Student: One glutamate stands out at this site, the only charged side chain in a patch that is otherwise oily or uncharged. What should a binder place around it? The target is a DUF4189 domain-containing protein from Rhodobacterales, possibly just one domain of it, and the binder is a small protein of 89 residues.
Target sequence: MKKIIRATALTLSFAFAATPLLAGGLGFEPVAPEGLDAKAGQMVQALQDGMPGQMSAFEAQGFGYYGAIAVPKGIDLKPELLSSVANLDSRDAAATGVLDACKLQTGTDCTVIGYLVPADG
Starting binder: SELVEAMFDLIMINMLFHELSMLAKSFTAEFPREALKSKKARKAIIKVFSEALRHARENPGKSAEYSVKVKDGGKEYEIRVRFEPLPPQ

Here is the predicted structure of the unmutated complex.
Amino acid sequence: MKKIIRATALTLSFAFAATPLLAGGLGFEPVAPEGLDAKAGQMVQALQDGMPGQMSAFEAQGFGYYGAIAVPKGIDLKPELLSSVANLDSRDAAATGVLDACKLQTGTDCTVIGYLVPADG
Amino acid sequence: SELVEAMFDLIMINMLFHELSMLAKSFTAEFPREALKSKKARKAIIKVFSEALRHARENPGKSAEYSVKVKDGGKEYEIRVRFEPLPPQ
């Protein structure tokens, strides 16, 4: 029997903040993770090093600041365990949103590994 | 590295899925779990999700369904996407 990923989302009415069109582009601000073992830390470091080169790809899809990326702590880290948010009003909103989503998805505490921010830091 | 590239793809897929979910009454994506380990299949998922997002933005009130088959390494992956729009206000 084939295992099929089936994901269905029902939309609740949410207000989205519009993405600024003239914000000077999108940057990535890496954050030192907390509570990762050496294997997960190396994996996260590699992702953080590559994220600045990916910012144009996210922009092309309409994803911008403020966003955040998080990973779960204390479990074997795999790509599908990453959580992400974008287009939120602030860094604090992005941090809260991504940590909540990550905990809901993985059932464990999570740590932020980086932010999507205005590029003109 | 191939692992880091998979992570970029999964972040993109996750963001596209969430955006589509905000624009739709229902957004459903179906594909074999092993497709996420195939670079070709991940890129195809991104492409299909991007096309669905463009359709949702350009054609308010209209549903859509996409189906794409991708071959990689002697395996074939089918990616099916269904979009049901929010009701008109």

Tutor: That glutamate is the target's E80. Beside it lie P79 and a greasy groove that includes M43, L47, F58, I69 and L82. The binder's first helix covers most of this, with L3, M7, L10, I11 and M15 facing the target. Keep in mind that every structure and every binding effect here is computed; none is measured.

Student: The first step is M22W/T28L, with M22 late in helix 1 and T28 in the first strand. Is it expected to be affinity-enhancing or affinity-reducing?

Tutor: Expected to be neither, so the starting design stays the incumbent. M22 only grazes the target's F14, and T28 only grazes R6 and A7. W22 and L28 hold no lasting contact. Perhaps little changes because there is little contact to lose.

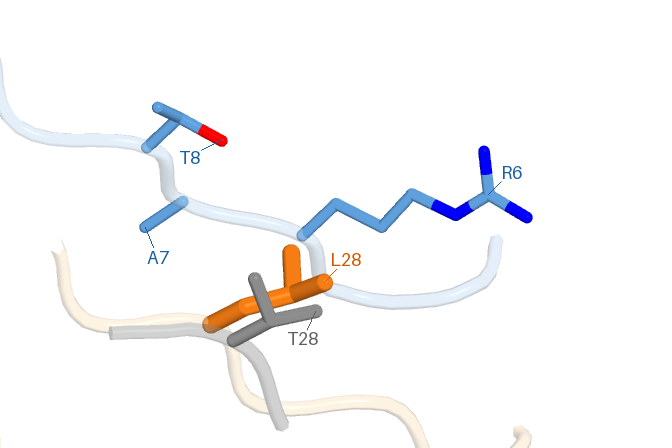
Close-up of T28L near the target's R6, A7 and T8, with the old side chain gray, the new one orange and the target's residues blue. Dashes in these pictures mark polar contacts in a single prediction; the text counts only contacts that most of the models share.

Student: Next is A6D, near the start of helix 1. Does the variant lose affinity for the target?

Tutor: Yes, a plain loss of affinity is predicted, and the incumbent stays. A6 rests against the target's P79, while D6 has no steady contact and the modelled pose shifts. A likely reason is that a charged aspartate is a poor replacement for a small nonpolar side chain against a proline.

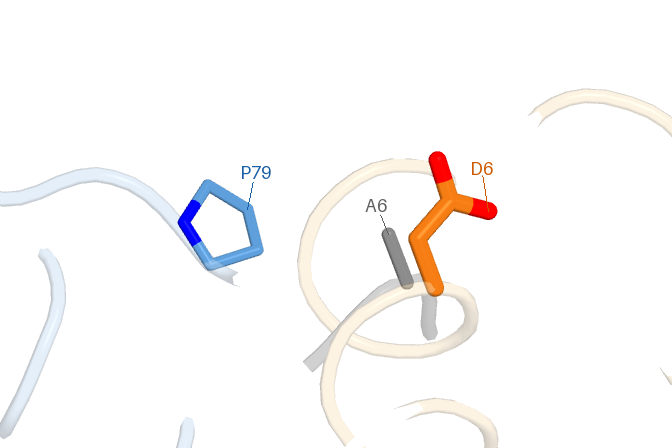
Close-up of A6D beside the target's P79.

Student: Then I11F, in the middle of helix 1. Is its effect on affinity positive, negative, or null?

Tutor: Negative, and by a large margin in the predictions. The incumbent is unchanged. I11 nestles among the target's L47, F58, I69 and L82. With F11 the model settles on no trustworthy placement, so the new contacts can't be read. Phenylalanine is bulkier than isoleucine, and the pocket may have no room for its ring.

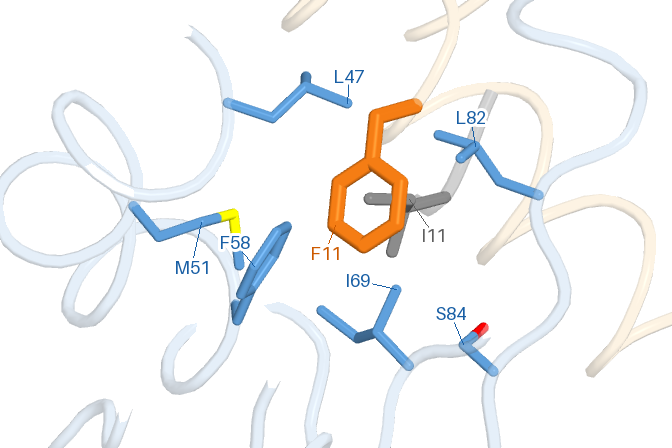
Close-up of I11F with the target's L47, M51, F58, I69, L82 and S84.

Student: The following step is M22W alone. Could you check whether it gives the target a stronger partner than the incumbent?

Tutor: No, an equivalent one is predicted, and the incumbent stays. As before, M22's light touch on the target's F14 disappears and W22 finds nothing steady instead. The earlier pair also came out level, so neither test gives a reason to prefer tryptophan here.

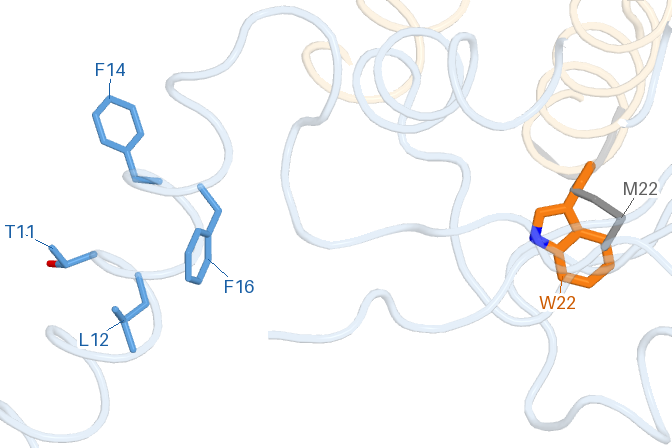
Close-up of M22W near the target's T11, L12, F14 and F16.

Student: Now V4L/F31Y, one replacement early in helix 1 and one in the loop after the first strand. Is the variant likely to gain or lose affinity?

Tutor: Likely to gain affinity, according to the predictions, and it becomes the incumbent. V4 touches the target's A46; L4 keeps that and reaches L47, as a longer greasy side chain plausibly can. F31 packs against I5 and pairs with it backbone to backbone, but Y31 keeps neither contact. Elsewhere, M15 picks up L116. The two replacements are never tested apart, so the credit stays shared.

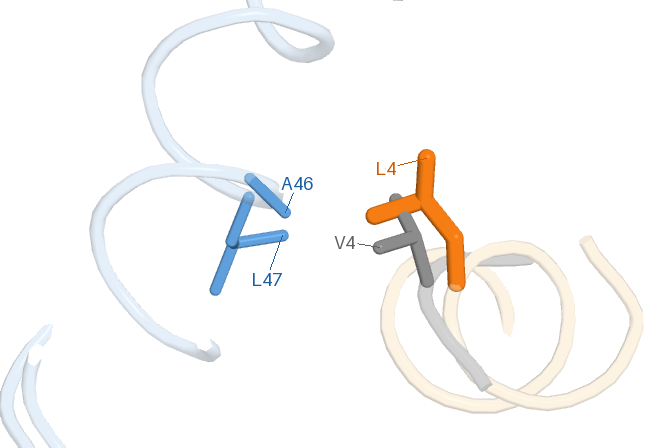
Close-up of V4L with the target's A46 and L47.

Student: On that new incumbent comes L3M/N14R, both in helix 1. Enhancing or reducing?

Tutor: Expected to be reducing, plainly so, and the incumbent stays. M3 still packs on the target's M43 and P79. N14 lightly touches L82, S83, S84 and Q105, whereas R14's side chain hydrogen-bonds to the backbone of E80 and L82. So a visible gain in hydrogen bonds accompanies a predicted loss. The contacts don't explain it, and the pair can't be split.

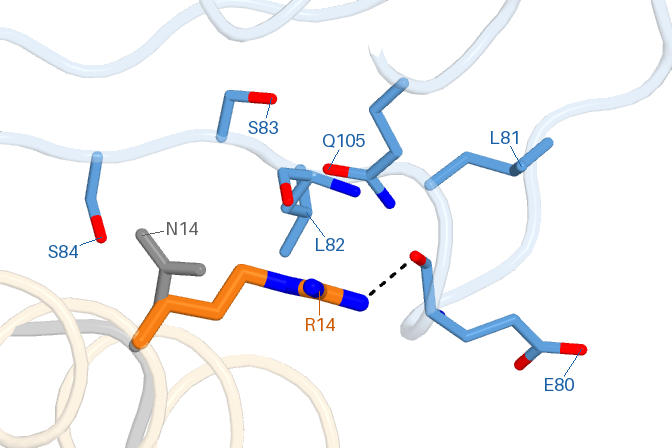
Close-up of N14R with the target's E80, L81, L82, S83, S84 and Q105.

Student: Next, L23R/Y66F, with L23 near the end of helix 1 and Y66 in the second strand. Does this variant lose affinity?

Tutor: No, affinity is predicted to hold, and the incumbent stays. None of the four side chains, old or new, has a steady contact with the target. That probably accounts for the flat result.

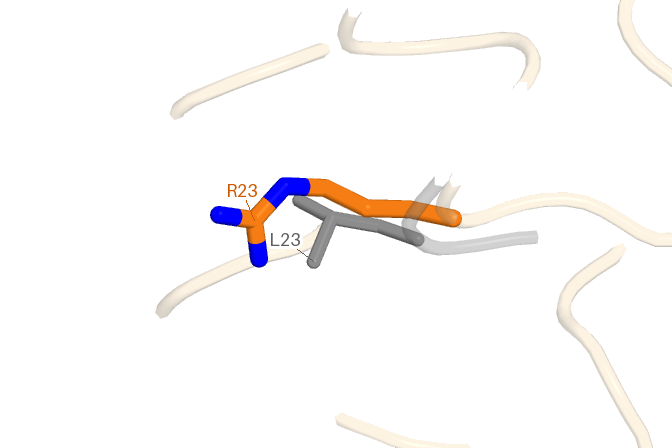
Close-up of L23R, with no target residue near enough to be drawn.

Student: What about A6L/E19R, both in helix 1? Is the effect positive, negative, or null?

Tutor: Negative, a plain predicted drop, so the incumbent stays. L6 still packs on the target's P79, as A6 does. E19 lies against F63; R19 does too, and its side chain adds a hydrogen bond to the backbone of G62. Leucine's extra bulk or the reversed charge at 19 might be to blame, but nothing here separates them.

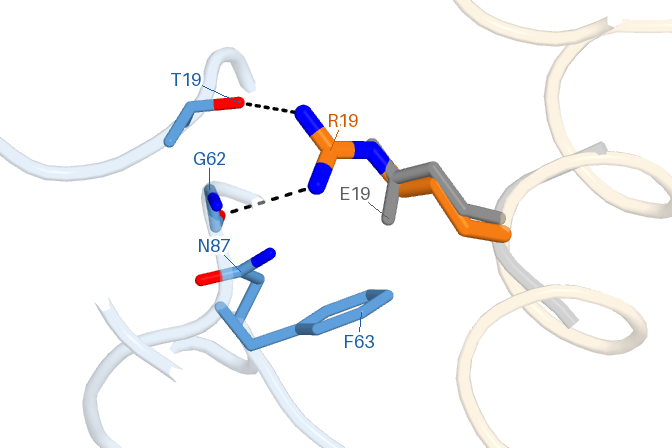
Close-up of E19R with the target's T19, G62, F63 and N87.

Student: The next step is L10I, on the helix 1 face beside E80. Does it make a stronger partner than the incumbent?

Tutor: Yes, a stronger partner is predicted, and L10I is carried forward. Both side chains pack on the target's P79 and E80, and they are the same size, so position 10's own contacts don't explain the gain. Changes appear elsewhere: I11 now packs on S84, while H18 and M22 reach L88. Those may contribute. As a single replacement, L10I does earn the credit itself.

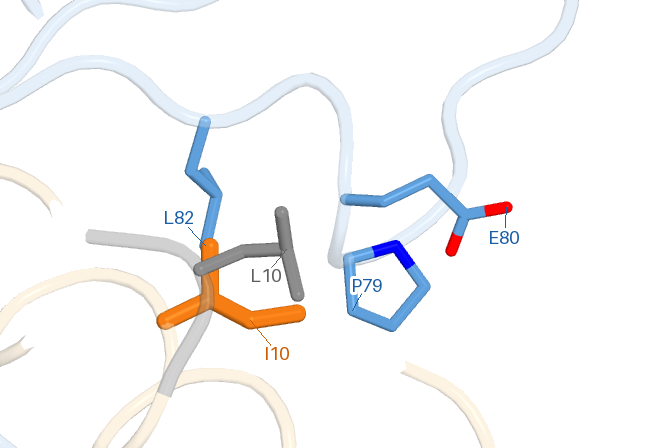
Close-up of L10I with the target's P79, E80 and L82.

Student: Then M15V/E58M, the first in helix 1 and the second in helix 3. Likely to gain or lose affinity?

Tutor: Likely to lose affinity, plainly, in the predictions; the incumbent stays. M15 packs on the target's F58, F63, S84, V85, A86 and L116, and its backbone hydrogen-bonds to S84. V15 keeps the packing except for L116, and loses the hydrogen bond. Valine is shorter, which may be why L116 is out of reach. Position 58 has no steady contact either way, though its share remains untested.

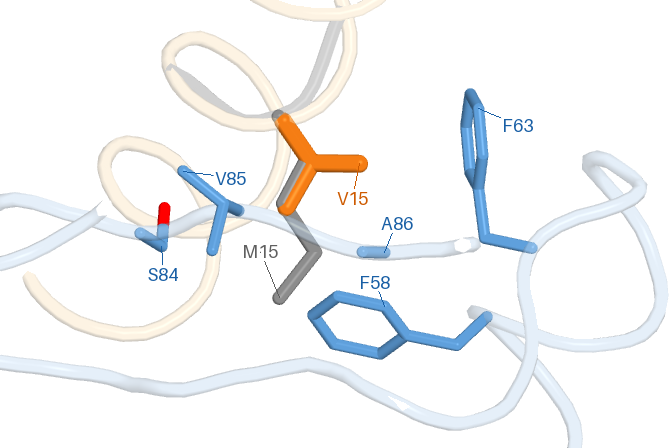
Close-up of M15V with the target's F58, F63, S84, V85 and A86.

Student: Here the glutamate matters again: K37R/E65D, in helix 2 and the second strand. Enhancing or reducing?

Tutor: Expected to be neither, and the incumbent stays. K37 just brushes the target's E80, and R37 forms a salt bridge with it. Position 65 touches nothing steadily, and M15's backbone hydrogen bond to S84 is lost. Lysine and arginine are both positively charged, so the replacement may offer E80 little that is new.

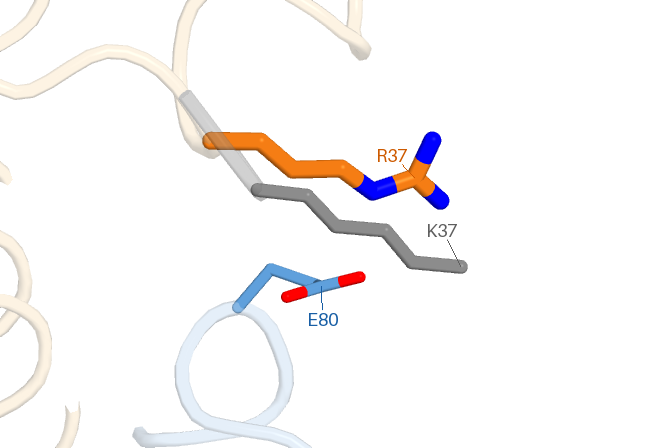
Close-up of K37R beside the target's E80.

Student: Next is I45L, in helix 3. Does it lose affinity?

Tutor: No, affinity is predicted to be preserved, with the incumbent unchanged. Neither side chain has a steady target contact. M15's backbone hydrogen bond to S84 vanishes again, yet the prediction stays level, so losing that bond alone seems a weak explanation for the drop with M15V/E58M.

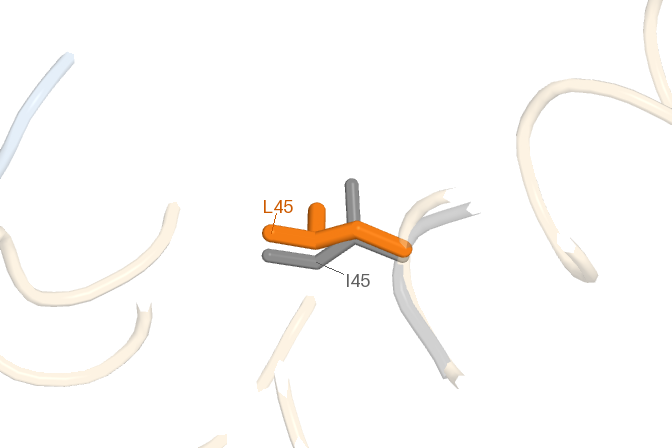
Close-up of I45L, with no target residue near enough to be drawn.

Student: And N59D/K69F, in a loop and the second strand: positive, negative, or null?

Tutor: Null in the predictions, and the incumbent stays. Neither position contacts the target steadily before or after, although the modelled pose shifts. Even replacing a charged lysine with an aromatic ring matters little there, perhaps because it is away from the interface.

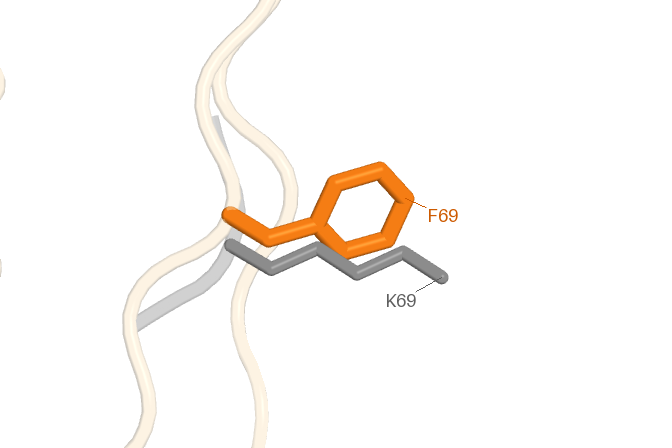
Close-up of K69F, with no target residue near enough to be drawn.

Student: Does R33K/S50T, in helices 2 and 3, give a stronger partner than the incumbent?

Tutor: No, an equivalent one is predicted, so the incumbent stays. Position 33 has no steady contact with either side chain, and S50 and T50 both just graze the target's Q61. M12 loses F63, and M15 loses its hydrogen bond to S84. Both replacements preserve the chemistry, positive for positive and hydroxyl for hydroxyl, which fits a level result.

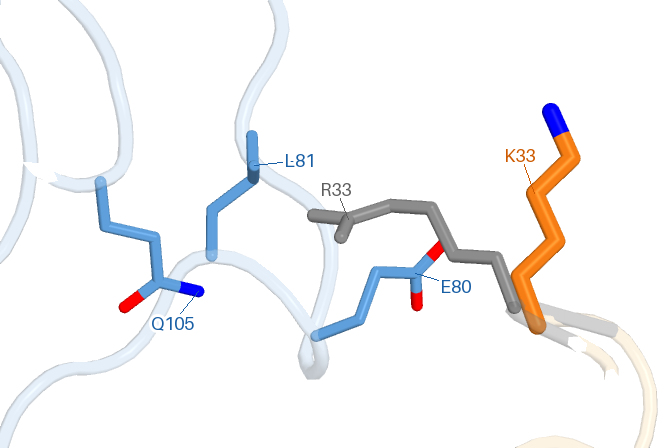
Close-up of R33K near the target's E80, L81 and Q105.

Student: Back in the groove, I11L. Is it likely to gain or lose affinity?

Tutor: Likely neither; predicted affinity holds and the incumbent stays. I11 packs on the target's L47, F58, I69, L82 and S84, with a backbone hydrogen bond to S84. L11 keeps all of that and adds M51, while the pose shifts and some contacts elsewhere come and go. Leucine and isoleucine are equally large and greasy, so a near tie is reasonable.

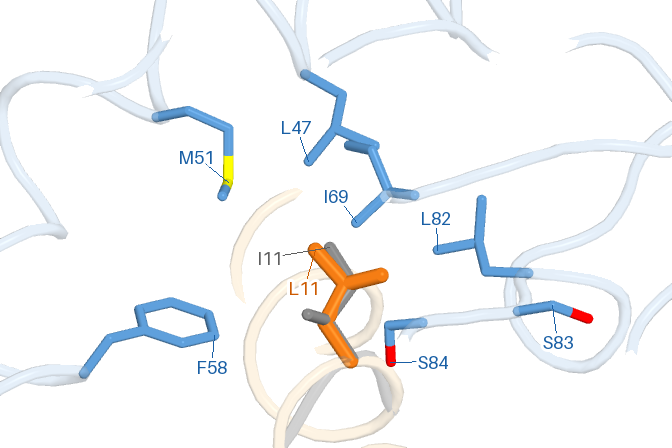
Close-up of I11L with the target's L47, M51, F58, I69, L82, S83 and S84.

Student: Now Y66F by itself, in the second strand. Enhancing or reducing?

Tutor: Expected to be neither, and the incumbent stays. Neither Y66 nor F66 makes a steady target contact. Removing the hydroxyl probably goes unnoticed for that reason, in line with the earlier pair containing Y66F.

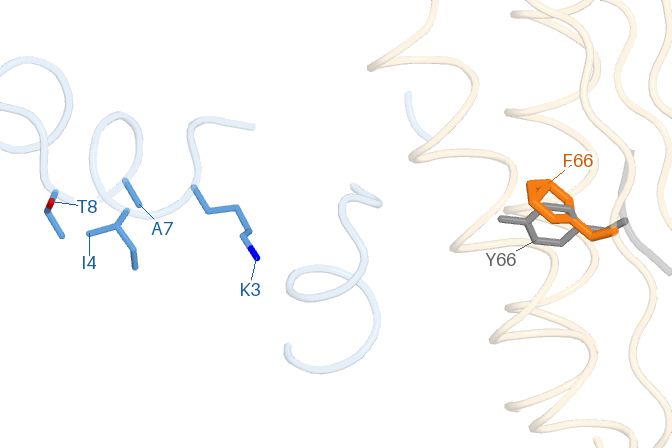
Close-up of Y66F near the target's K3, I4, A7 and T8.

Student: Then I11V/E51K, in helix 1 and helix 3. Does this variant lose affinity?

Tutor: No, it gains affinity in the predictions, and it becomes the incumbent. V11 keeps the target's F58 and I69 and the backbone hydrogen bond to S84, but gives up packing on L47, L82 and S84. Position 51 has no steady contact before or after. Fewer contacts alongside a better prediction is a result the contacts don't explain, and the gain belongs to the pair.

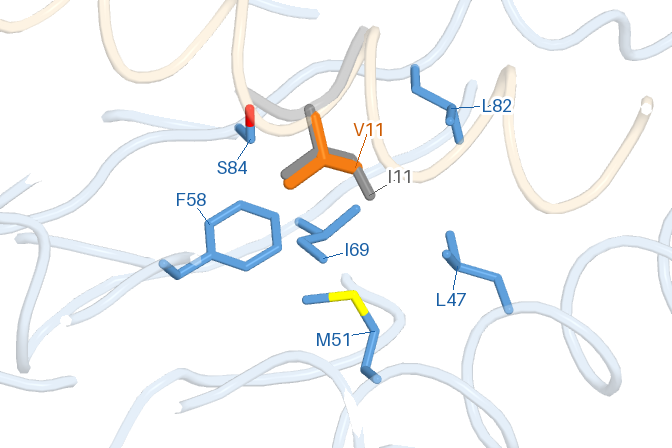
Close-up of I11V with the target's L47, M51, F58, I69, L82 and S84.

Student: So which design is the overall best?

Tutor: This last incumbent, which carries V4L, F31Y, L10I, I11V and E51K. It is predicted to be far better than the start.
Final binder: SELLEAMFDIVMINMLFHELSMLAKSFTAEYPREALKSKKARKAIIKVFSKALRHARENPGKSAEYSVKVKDGGKEYEIRVRFEPLPPQ

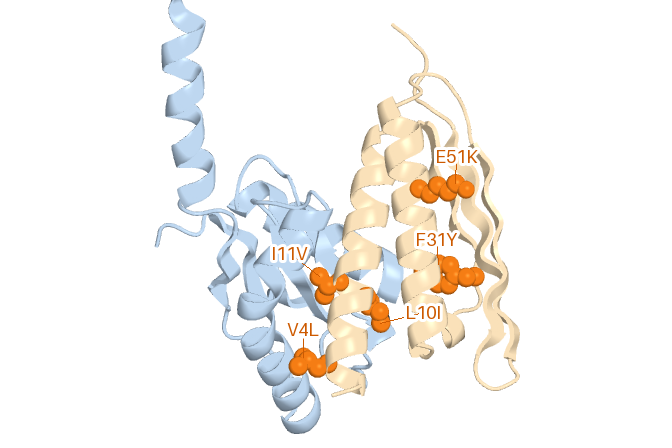
The whole final complex, with the target pale blue, the binder pale orange and the side chains that differ from the start shown as orange spheres.

Student: What does this target want from a binder, then?

Tutor: The predictions favor a greasy first helix. L3, M7 and I10 cover the target's M43, P79 and the flank of E80, and F8 packs around L47 and M51. Position 6 favors small, nonpolar alanine: aspartate is predicted to hurt, and leucine does poorly in a pair. Position 10 prefers isoleucine to leucine. Position 11 wants a compact aliphatic side chain; leucine matches isoleucine, valine does well alongside E51K, and phenylalanine is the one to avoid. At 15, long, flexible methionine looks safer than valine, though that test included E58M. Leucine at 4 is promising but shares its credit with F31Y.

Be wary, too, of counting polar contacts. Arginine at 14 or 19 gains hydrogen bonds in pairs that are predicted to be worse, and a salt bridge from R37 to E80 brings no predicted gain. Replacements at positions without steady contact, such as 23, 45 and 66, mostly leave the prediction level, so the first helix deserves the attention.